The starting design is an antibody Fv that sits against a mostly helical surface of its target, an HPt domain-containing protein from Vibrio.

Target sequence: MINFDVLNTYMDNDVDLIVTVFSTYLEDHTSDIERIDELYASRCWSELYLLAHSLKGILESFGEDTAVIAFQRIEEKTRNDTAPDSSDIAIVTKELAAINQQIFAYLKNMQ

Starting design: VH: QVQLVQSGAEVKKPGASVKVSCKASGYTFTKALINWVRQAPGQGLEWMGDIDPKDGTAQYDKKFQGRVTMTRDTSISTAYMELSRLRSDDTAVYYCARSHIFRGSSLPMSVWGQGTTVTVSS VL: DIQMTQSPSFLSASVGDRVTITCRASQGRRYGLAWYQQKPEKAPKRLIYAGSFLTSGVPSRFSGSGSGTEFTLTISSLQPEDFATYYCQQVFGTTTTFGQGTKLEIK

Folding the sequences together gives this model.
Amino acid sequence: MINFDVLNTYMDNDVDLIVTVFSTYLEDHTSDIERIDELYASRCWSELYLLAHSLKGILESFGEDTAVIAFQRIEEKTRNDTAPDSSDIAIVTKELAAINQQIFAYLKNMQ
Amino acid sequence: QVQLVQSGAEVKKPGASVKVSCKASGYTFTKALINWVRQAPGQGLEWMGDIDPKDGTAQYDKKFQGRVTMTRDTSISTAYMELSRLRSDDTAVYYCARSHIFRGSSLPMSVWGQGTTVTVSS
Amino acid sequence: DIQMTQSPSFLSASVGDRVTITCRASQGRRYGLAWYQQKPEKAPKRLIYAGSFLTSGVPSRFSGSGSGTEFTLTISSLQPEDFATYYCQQVFGTTTTFGQGTKLEIK
């Protein structure tokens, strides 16, 4: 889940910046849940590593700490050409869905 | 309140150089880019380049490469644009403008300075 | 490099009219798209950012729409203070480009 206190501190309470960042996230990352499942099922560890690394960095800036920890474990496994635990895949896909809902709600309130 | 205040108008001869300053206030100077945009009389907006005040890294539009230098002084929250070997078609209003970065991508400009008129005449 | 085409270059309309200005880019993203209003001898003022969001204090008669390569600015009921030149801007990666501008004249 996004931590709005951390996010607001990181973004200097700049609402226009937050709207732009969230809009960027949706444009670039709408399909990430499907992409994670696809890469895991096809055992494409190098690509899964890059996606996990990218999402971990973004979610850290959102103050998120549940998916971040699971992505860190996914990164460690995929960097070593090893399958991540299926429980970590389940954690990140569930958390990404919740994060998408938080972002949709935030942006809808700004319109 | 976020504000960008530019140095005053300049009159220059062809071949000279001009250095315009842009003083920032109301935000953390090192957290956002400073862009330079010019507008010749009756013409549109032309992006010249930007500088990241955090490390001083600048990028320039290819039209100005070799003639423009962008710098900053973080101790006084001020950015500078210097244009050398001036010609009459460099006569324009020069603006600074703030933009944010997210994940390596620049975002649209949020706040503009008041503009600095530079006149190049023989 | 981004190729930008803004249309029309000039627009004449009456108070109360609905006007639309279009910007086409060779590549772009909604989050990198902004619209600016510029009055004579003034700095540009951002009206719309991230494709469709109003800057604080901008009247609700202004709206932005579009995605990908085509974006529009609409003024739903033109007012006398809307006499100005309008610019689109696209930022894609680290590249930024402005449209050529649309001068809006009030009849």

Residues are numbered sequentially along each chain, and binder positions are marked VH or VL. CDR-H3 of VH lies against target Leu17, Thr20, Val21, Thr24 and Ile58. In VL, CDR-L1 meets target Glu27 and Asp28, while CDR-L2 reaches target Val19 and the target's C-terminal end. Basic side chains also form salt bridges with target Asp12, Asp14 and Asp16.

All structures and outcomes here are computed predictions, which only experiments could confirm. Each mutant is compared with the baseline, meaning the best design so far.

## VH Lys31 to Ser

VH Lys31, in CDR-H1, rests against target Asp12 and forms a salt bridge with it. What happens when it becomes Ser?

The mutant scores below the baseline and is set aside. The serine cannot be placed reliably, but a short, neutral side chain would presumably forfeit the charge pairing.

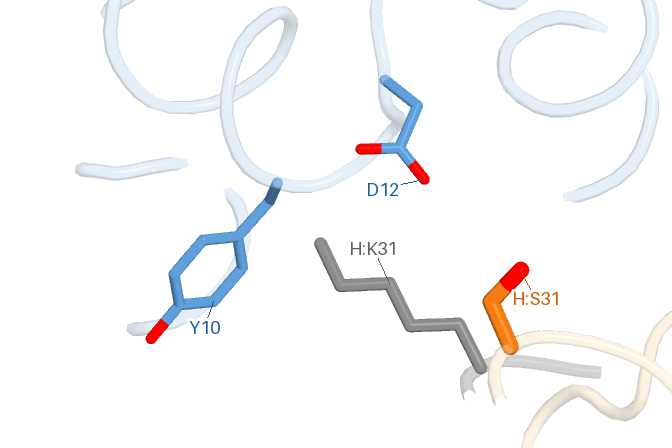
VH Lys31 to Ser beside target Tyr10 and Asp12, with the old side chain gray, the new one orange and target residues blue. The close-ups each come from a single predicted structure, whose polar contacts are dashed; the discussion ignores those that don't recur across predictions.

## VH Arg103 to Lys

In CDR-H3, VH Arg103 leans on target Ile58. Does Lys, another positive residue, make a difference?

The two score about level, so Arg stays. Lys keeps the Ile58 contact and adds a salt bridge to target Asp28 and a hydrogen bond to target His29, while VL Arg30 loses its backbone hydrogen bond to target Glu27. The gains and the loss may cancel.

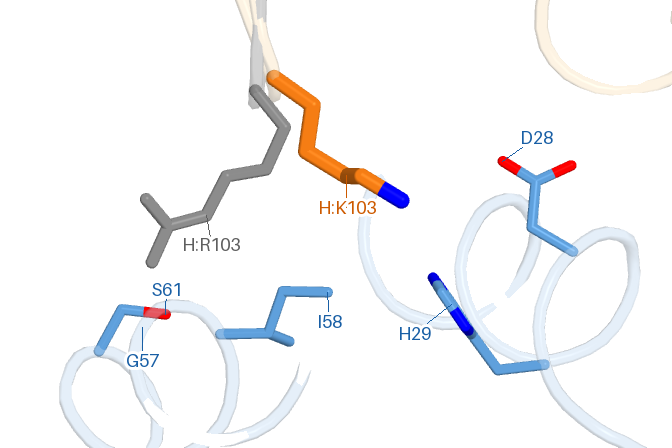
VH Arg103 to Lys among target Asp28, His29, Gly57, Ile58 and Ser61.

## VL Tyr49 to Leu

The framework residue VL Tyr49 hydrogen-bonds to target Asp16 and lies against both Asp16 and Val19. How does Leu fare here?

It scores below the baseline, and Tyr is kept. The leucine's position is uncertain. It has neither a hydroxyl nor a flat ring, so it probably serves this partly polar, partly greasy patch less well.

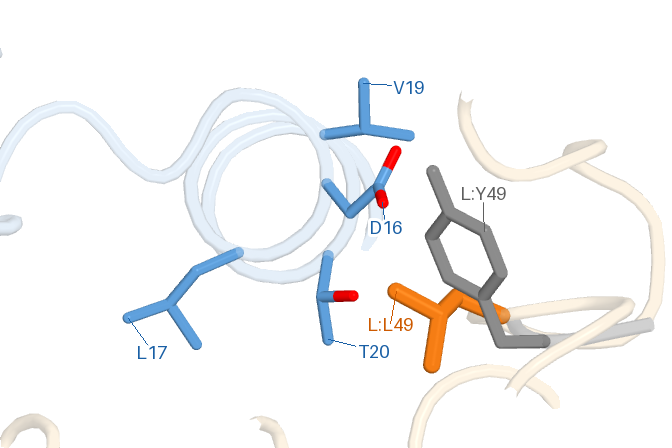
VL Tyr49 to Leu near target Asp16, Leu17, Val19 and Thr20.

## VL Arg29 to His

VL Arg29, in CDR-L1, touches target Glu27 and makes a salt bridge with Asp28. What does an edit to His do?

This mutant scores below the baseline and is dropped. No dependable placement emerges for the histidine. Being shorter and mostly uncharged at neutral pH, it is likely a poorer partner for these acids.

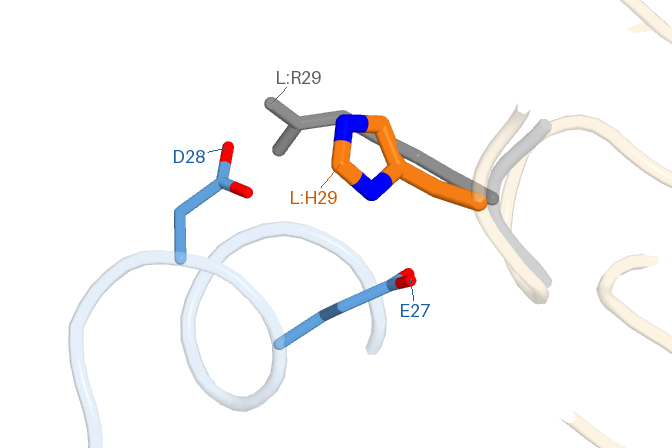
VL Arg29 to His, overlaid on the baseline's pose, with target Glu27 and Asp28.

## VH Ser106 to His

VH Ser106 belongs to CDR-H3 but has no lasting contact with the target. Does changing it to His matter?

Yes, the mutant scores above the baseline and takes its place. The histidine makes no consistent target contact either, and VH Phe102 loses touch with target Thr24. The contacts do not explain the gain, though an effect on loop shape is possible.

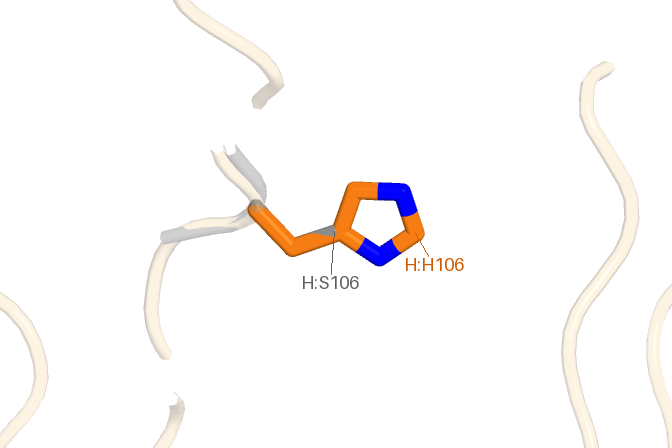
VH Ser106 to His, with no target residue near enough to draw.

## VL Phe53 to Ser

In CDR-L2, VL Phe53 nestles against target Val19, Leu107, Met110 and Gln111. What follows if Ser replaces it?

The result scores far below the baseline, so Phe remains. Where the serine settles is unclear, but a small polar group probably cannot cover this largely hydrophobic patch as the ring does.

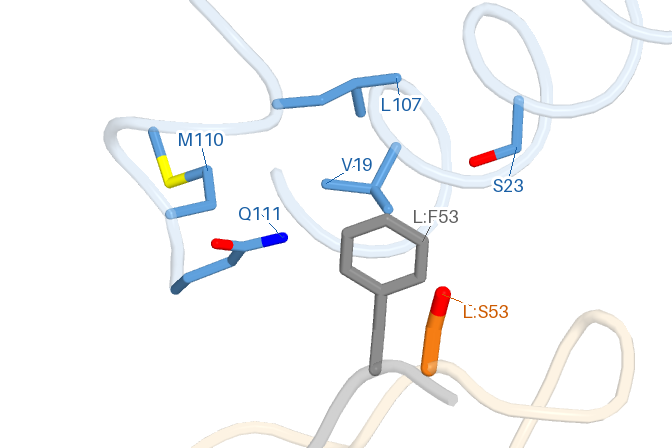
VL Phe53 to Ser facing target Val19, Ser23, Leu107, Met110 and Gln111.

## VL Tyr31 to Ser

VL Tyr31, in CDR-L1, rests on target Thr24 in the current baseline. How does Ser compare?

Ser scores above Tyr and is carried forward. It touches target Ser23 and Thr24, hydrogen-bonds to Thr24 and Glu27, and adds a backbone hydrogen bond with Glu27. VH Phe102 gains contact with target Thr24 and Phe62, although VH His100 loses its hydrogen bond to target Asp14. A small hydroxyl side chain seems to let the loop fit closely against the polar helix face.

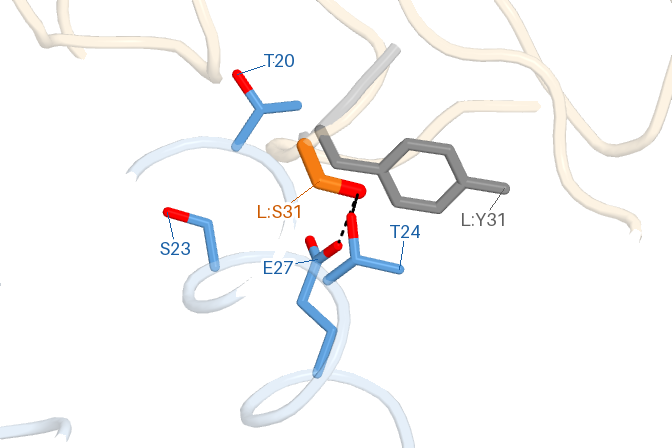
VL Tyr31 to Ser alongside target Thr20, Ser23, Thr24 and Glu27.

## VL Ser31 to Asn

VL Ser31 now engages target Ser23, Thr24 and Glu27. What if it becomes Asn, also polar but somewhat larger?

The mutant scores far below the baseline, and Ser stays. Asn touches and hydrogen-bonds to target Thr24 alone. VH Phe102 parts from target Phe62, and the hydrogen bonds from VL Arg30 to target Glu27 and from VL Ser52 to target Gln111 disappear. Serine's particular size and geometry appear to matter more than polarity alone.

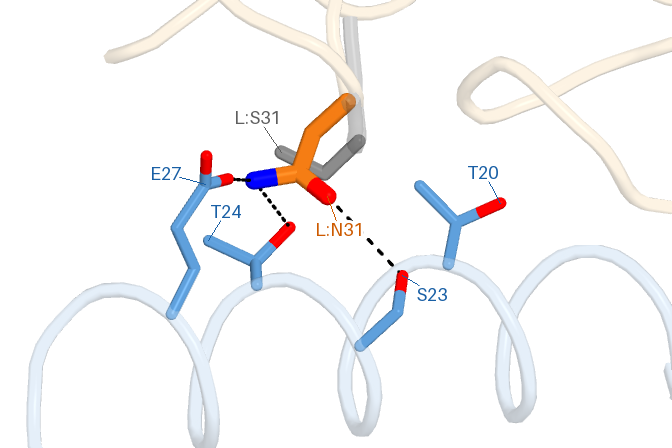
VL Ser31 to Asn with target Thr20, Ser23, Thr24 and Glu27.

## VH Arg98 to Asn

At the base of CDR-H3, VH Arg98 forms a salt bridge with target Asp14. What is the effect of neutral Asn?

The mutant scores about even with the baseline, which keeps Arg. Asn has no persistent target contact, suggesting that this bridge contributes little overall. Charge pairs can cost nearly as much in lost hydration as they return.

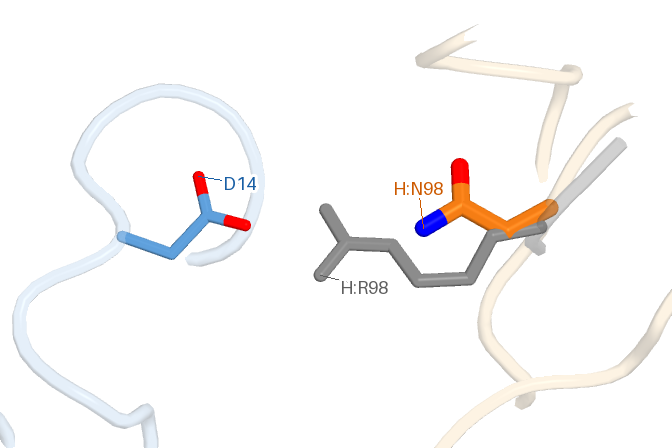
VH Arg98 to Asn near target Asp14.

## VH Arg103 to Asp

VH Arg103 currently lies against target Gly57 and Ile58. What does reversing its charge with Asp do?

The edit scores above the baseline and is adopted. Asp keeps contact with Ile58 and hydrogen-bonds to target His29, and VH Phe102 gains target Tyr25. These gains may outweigh the like charge of nearby target Asp28. Lys also reached His29 without an advantage, so the benefit plausibly comes from making that bond with a short side chain.

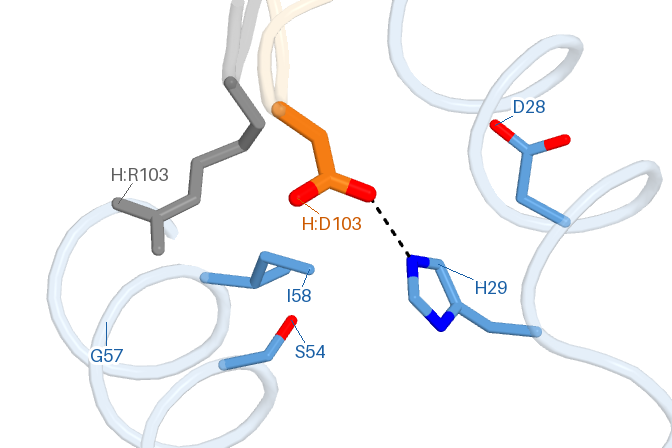
VH Arg103 to Asp among target Asp28, His29, Ser54, Gly57 and Ile58.

## VL Phe53 to Gly

VL Phe53 still covers target Val19, Leu107, Met110 and Gln111. How does the design respond to Gly?

It scores below the baseline, and the edit is discarded. Gly makes no stable target contact. VL Ser31 loses its contact with target Ser23 and its hydrogen bond to Thr24, and VL Ser52 releases target Gln111. Together with the Ser mutant at this position, this suggests that the ring both covers the patch and steadies its neighbours.

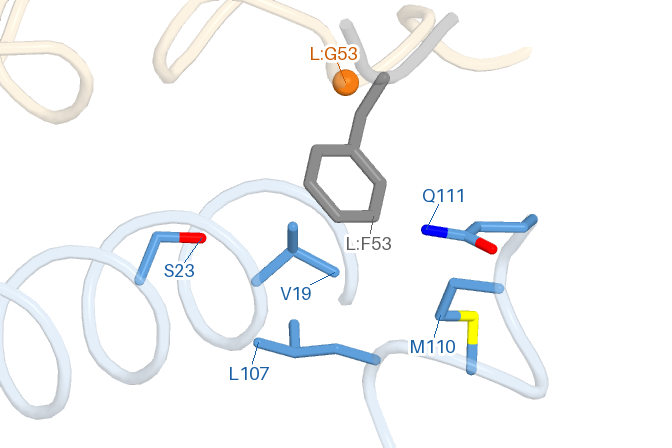
VL Phe53 to Gly facing target Val19, Ser23, Leu107, Met110 and Gln111.

## VH Phe102 to Ile

VH Phe102, in CDR-H3, sits among target Val21, Thr24, Tyr25, Ile58 and Phe62. What happens with Ile, another hydrophobic residue?

Ile scores far below Phe, which is retained. It reaches only target Thr20 and Val21. VL Ser31 again loses target Ser23 and its bond to Thr24, and VL Ser52 its bond to target Gln111. The pocket apparently needs the reach and flat face of an aromatic ring.

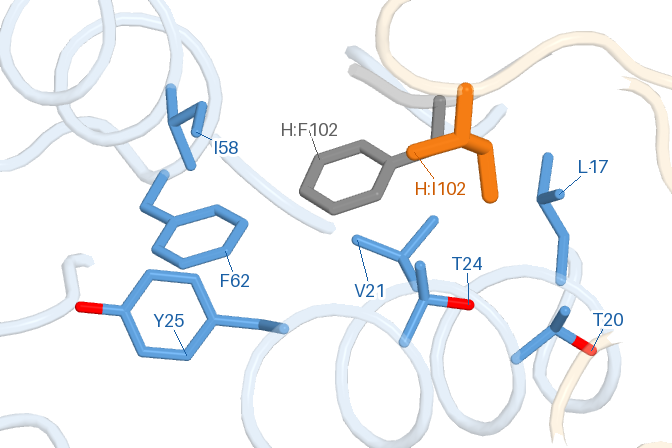
VH Phe102 to Ile amid target Thr20, Val21, Thr24, Tyr25, Ile58 and Phe62.

## VL Arg29 to His in a new setting

VL Arg29 now forms salt bridges with both target Glu27 and Asp28. How does His do on this baseline?

Once more it scores below, and Arg is kept. His touches Glu27 but bridges to neither acid, supporting the idea that this spot needs a long, positive side chain.

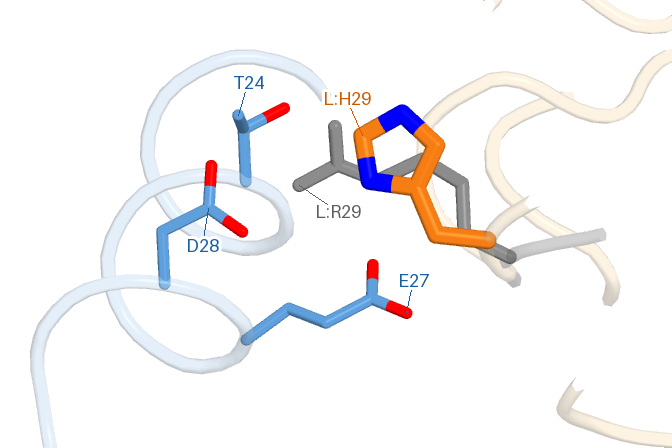
VL Arg29 to His beside target Thr24, Glu27 and Asp28.

## VH Leu107 to Tyr

In CDR-H3, VH Leu107 contacts target Thr20. What does the larger Tyr bring?

This mutant scores below the baseline and is not kept. Tyr touches target Thr20 and Thr24 and hydrogen-bonds to the latter. Meanwhile VH Phe102 trades target Thr24, Tyr25 and Ile58 for Met11 and Ser61. The added bulk probably nudges that ring out of its preferred seat.

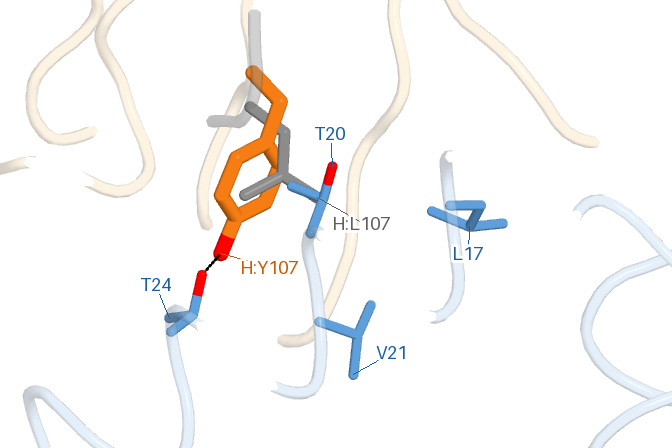
VH Leu107 to Tyr near target Leu17, Thr20, Val21 and Thr24.

## VL Arg30 to Lys

VL Arg30, in CDR-L1, makes a backbone hydrogen bond to target Glu27. Does Lys change the picture?

The mutant scores roughly level, leaving the baseline as it is. Lys makes the same bond, likely because a backbone interaction depends little on which basic side chain is attached.

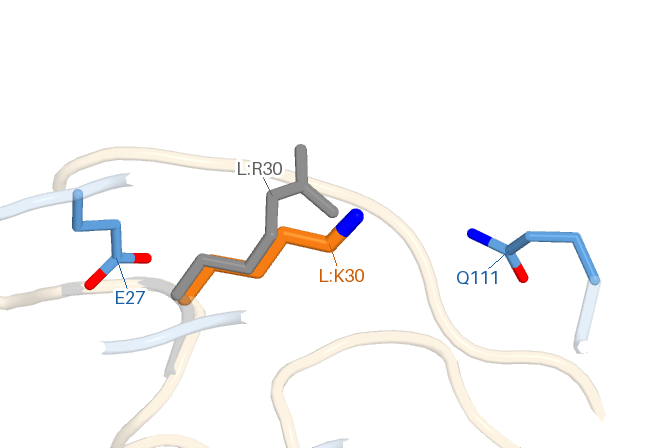
VL Arg30 to Lys with target Glu27 and Gln111.

## VH Asp103 to Leu

VH Asp103 hydrogen-bonds to target His29, touches Ile58 and lies near the like-charged Asp28. What comes of an edit to uncharged Leu?

It scores far below the baseline, so Asp stays. Leu keeps the Ile58 contact but cannot bond to His29, and VH Phe102 loses target Tyr25 and Ile58. The polar link and the seating of the neighbouring ring seem to count for more than relief from repulsion.

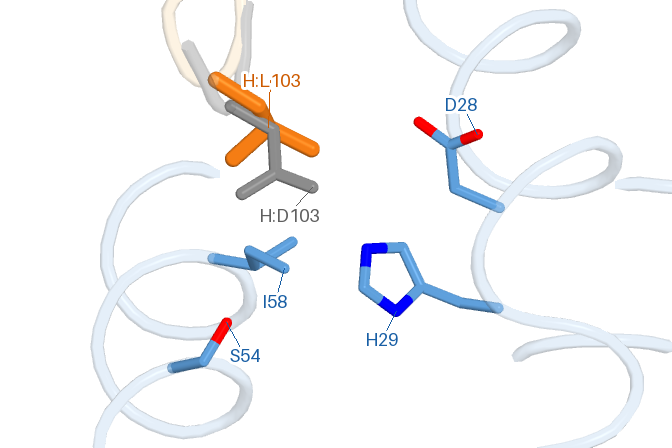
VH Asp103 to Leu among target Asp28, His29, Ser54 and Ile58.

## VL Ser52 to Thr

VL Ser52, in CDR-L2, hydrogen-bonds to target Gln111. How does Thr, with its extra methyl group, compare?

The two score about the same, and the baseline stands. Thr only grazes Gln111, which suggests that this bond to the end of the target chain is of minor value.

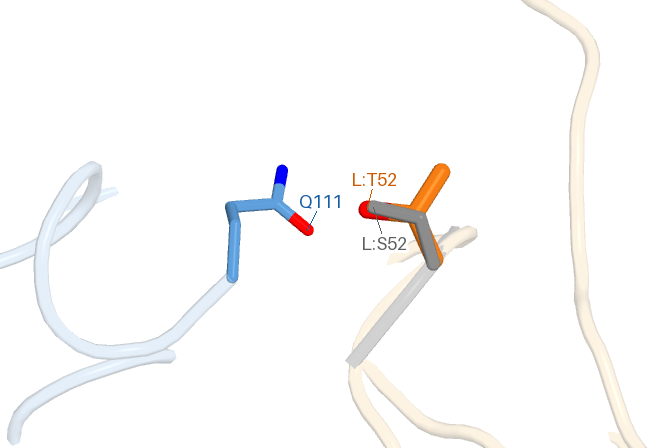
VL Ser52 to Thr beside target Gln111.

## The best design and what the target wants

The best design of the series carries VH Arg103 to Asp, VH Ser106 to His and VL Tyr31 to Ser. It scores far above the start, and its interface is predicted with confidence.

Final design: VH: QVQLVQSGAEVKKPGASVKVSCKASGYTFTKALINWVRQAPGQGLEWMGDIDPKDGTAQYDKKFQGRVTMTRDTSISTAYMELSRLRSDDTAVYYCARSHIFDGSHLPMSVWGQGTTVTVSS VL: DIQMTQSPSFLSASVGDRVTITCRASQGRRSGLAWYQQKPEKAPKRLIYAGSFLTSGVPSRFSGSGSGTEFTLTISSLQPEDFATYYCQQVFGTTTTFGQGTKLEIK

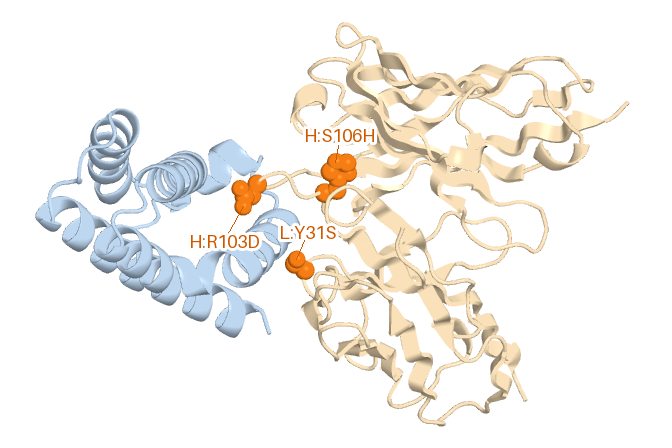
The whole final complex, with the target pale blue, the binder pale orange and side chains that differ from the start as orange spheres.

The predictions favor aromatic anchors at VH Phe102, among target Val21, Thr24, Tyr25, Ile58 and Phe62, and at VL Phe53, over target Val19, Leu107 and Met110. They also favor short polar side chains that fit closely: VL Ser31 against target Thr24 and Glu27, and VH Asp103 at target His29. For the acidic surface, they prefer long positive residues at VH 31 and VL 29, facing target Asp12 and the Glu27 and Asp28 pair respectively, and a hydrogen-bonding ring at VL 49 for target Asp16. His is favored at VH 106 for reasons the contacts leave open, while VH 98, VL 30 and VL 52 tolerate the edits tried.

The predictions argue against shrinking either aromatic anchor, removing the charge at VH 31 or VL 29, and placing Leu at VH 103 or VL 49, Asn at VL 31 or Tyr at VH 107. A new contact appears to be worth little if it unseats VH Phe102.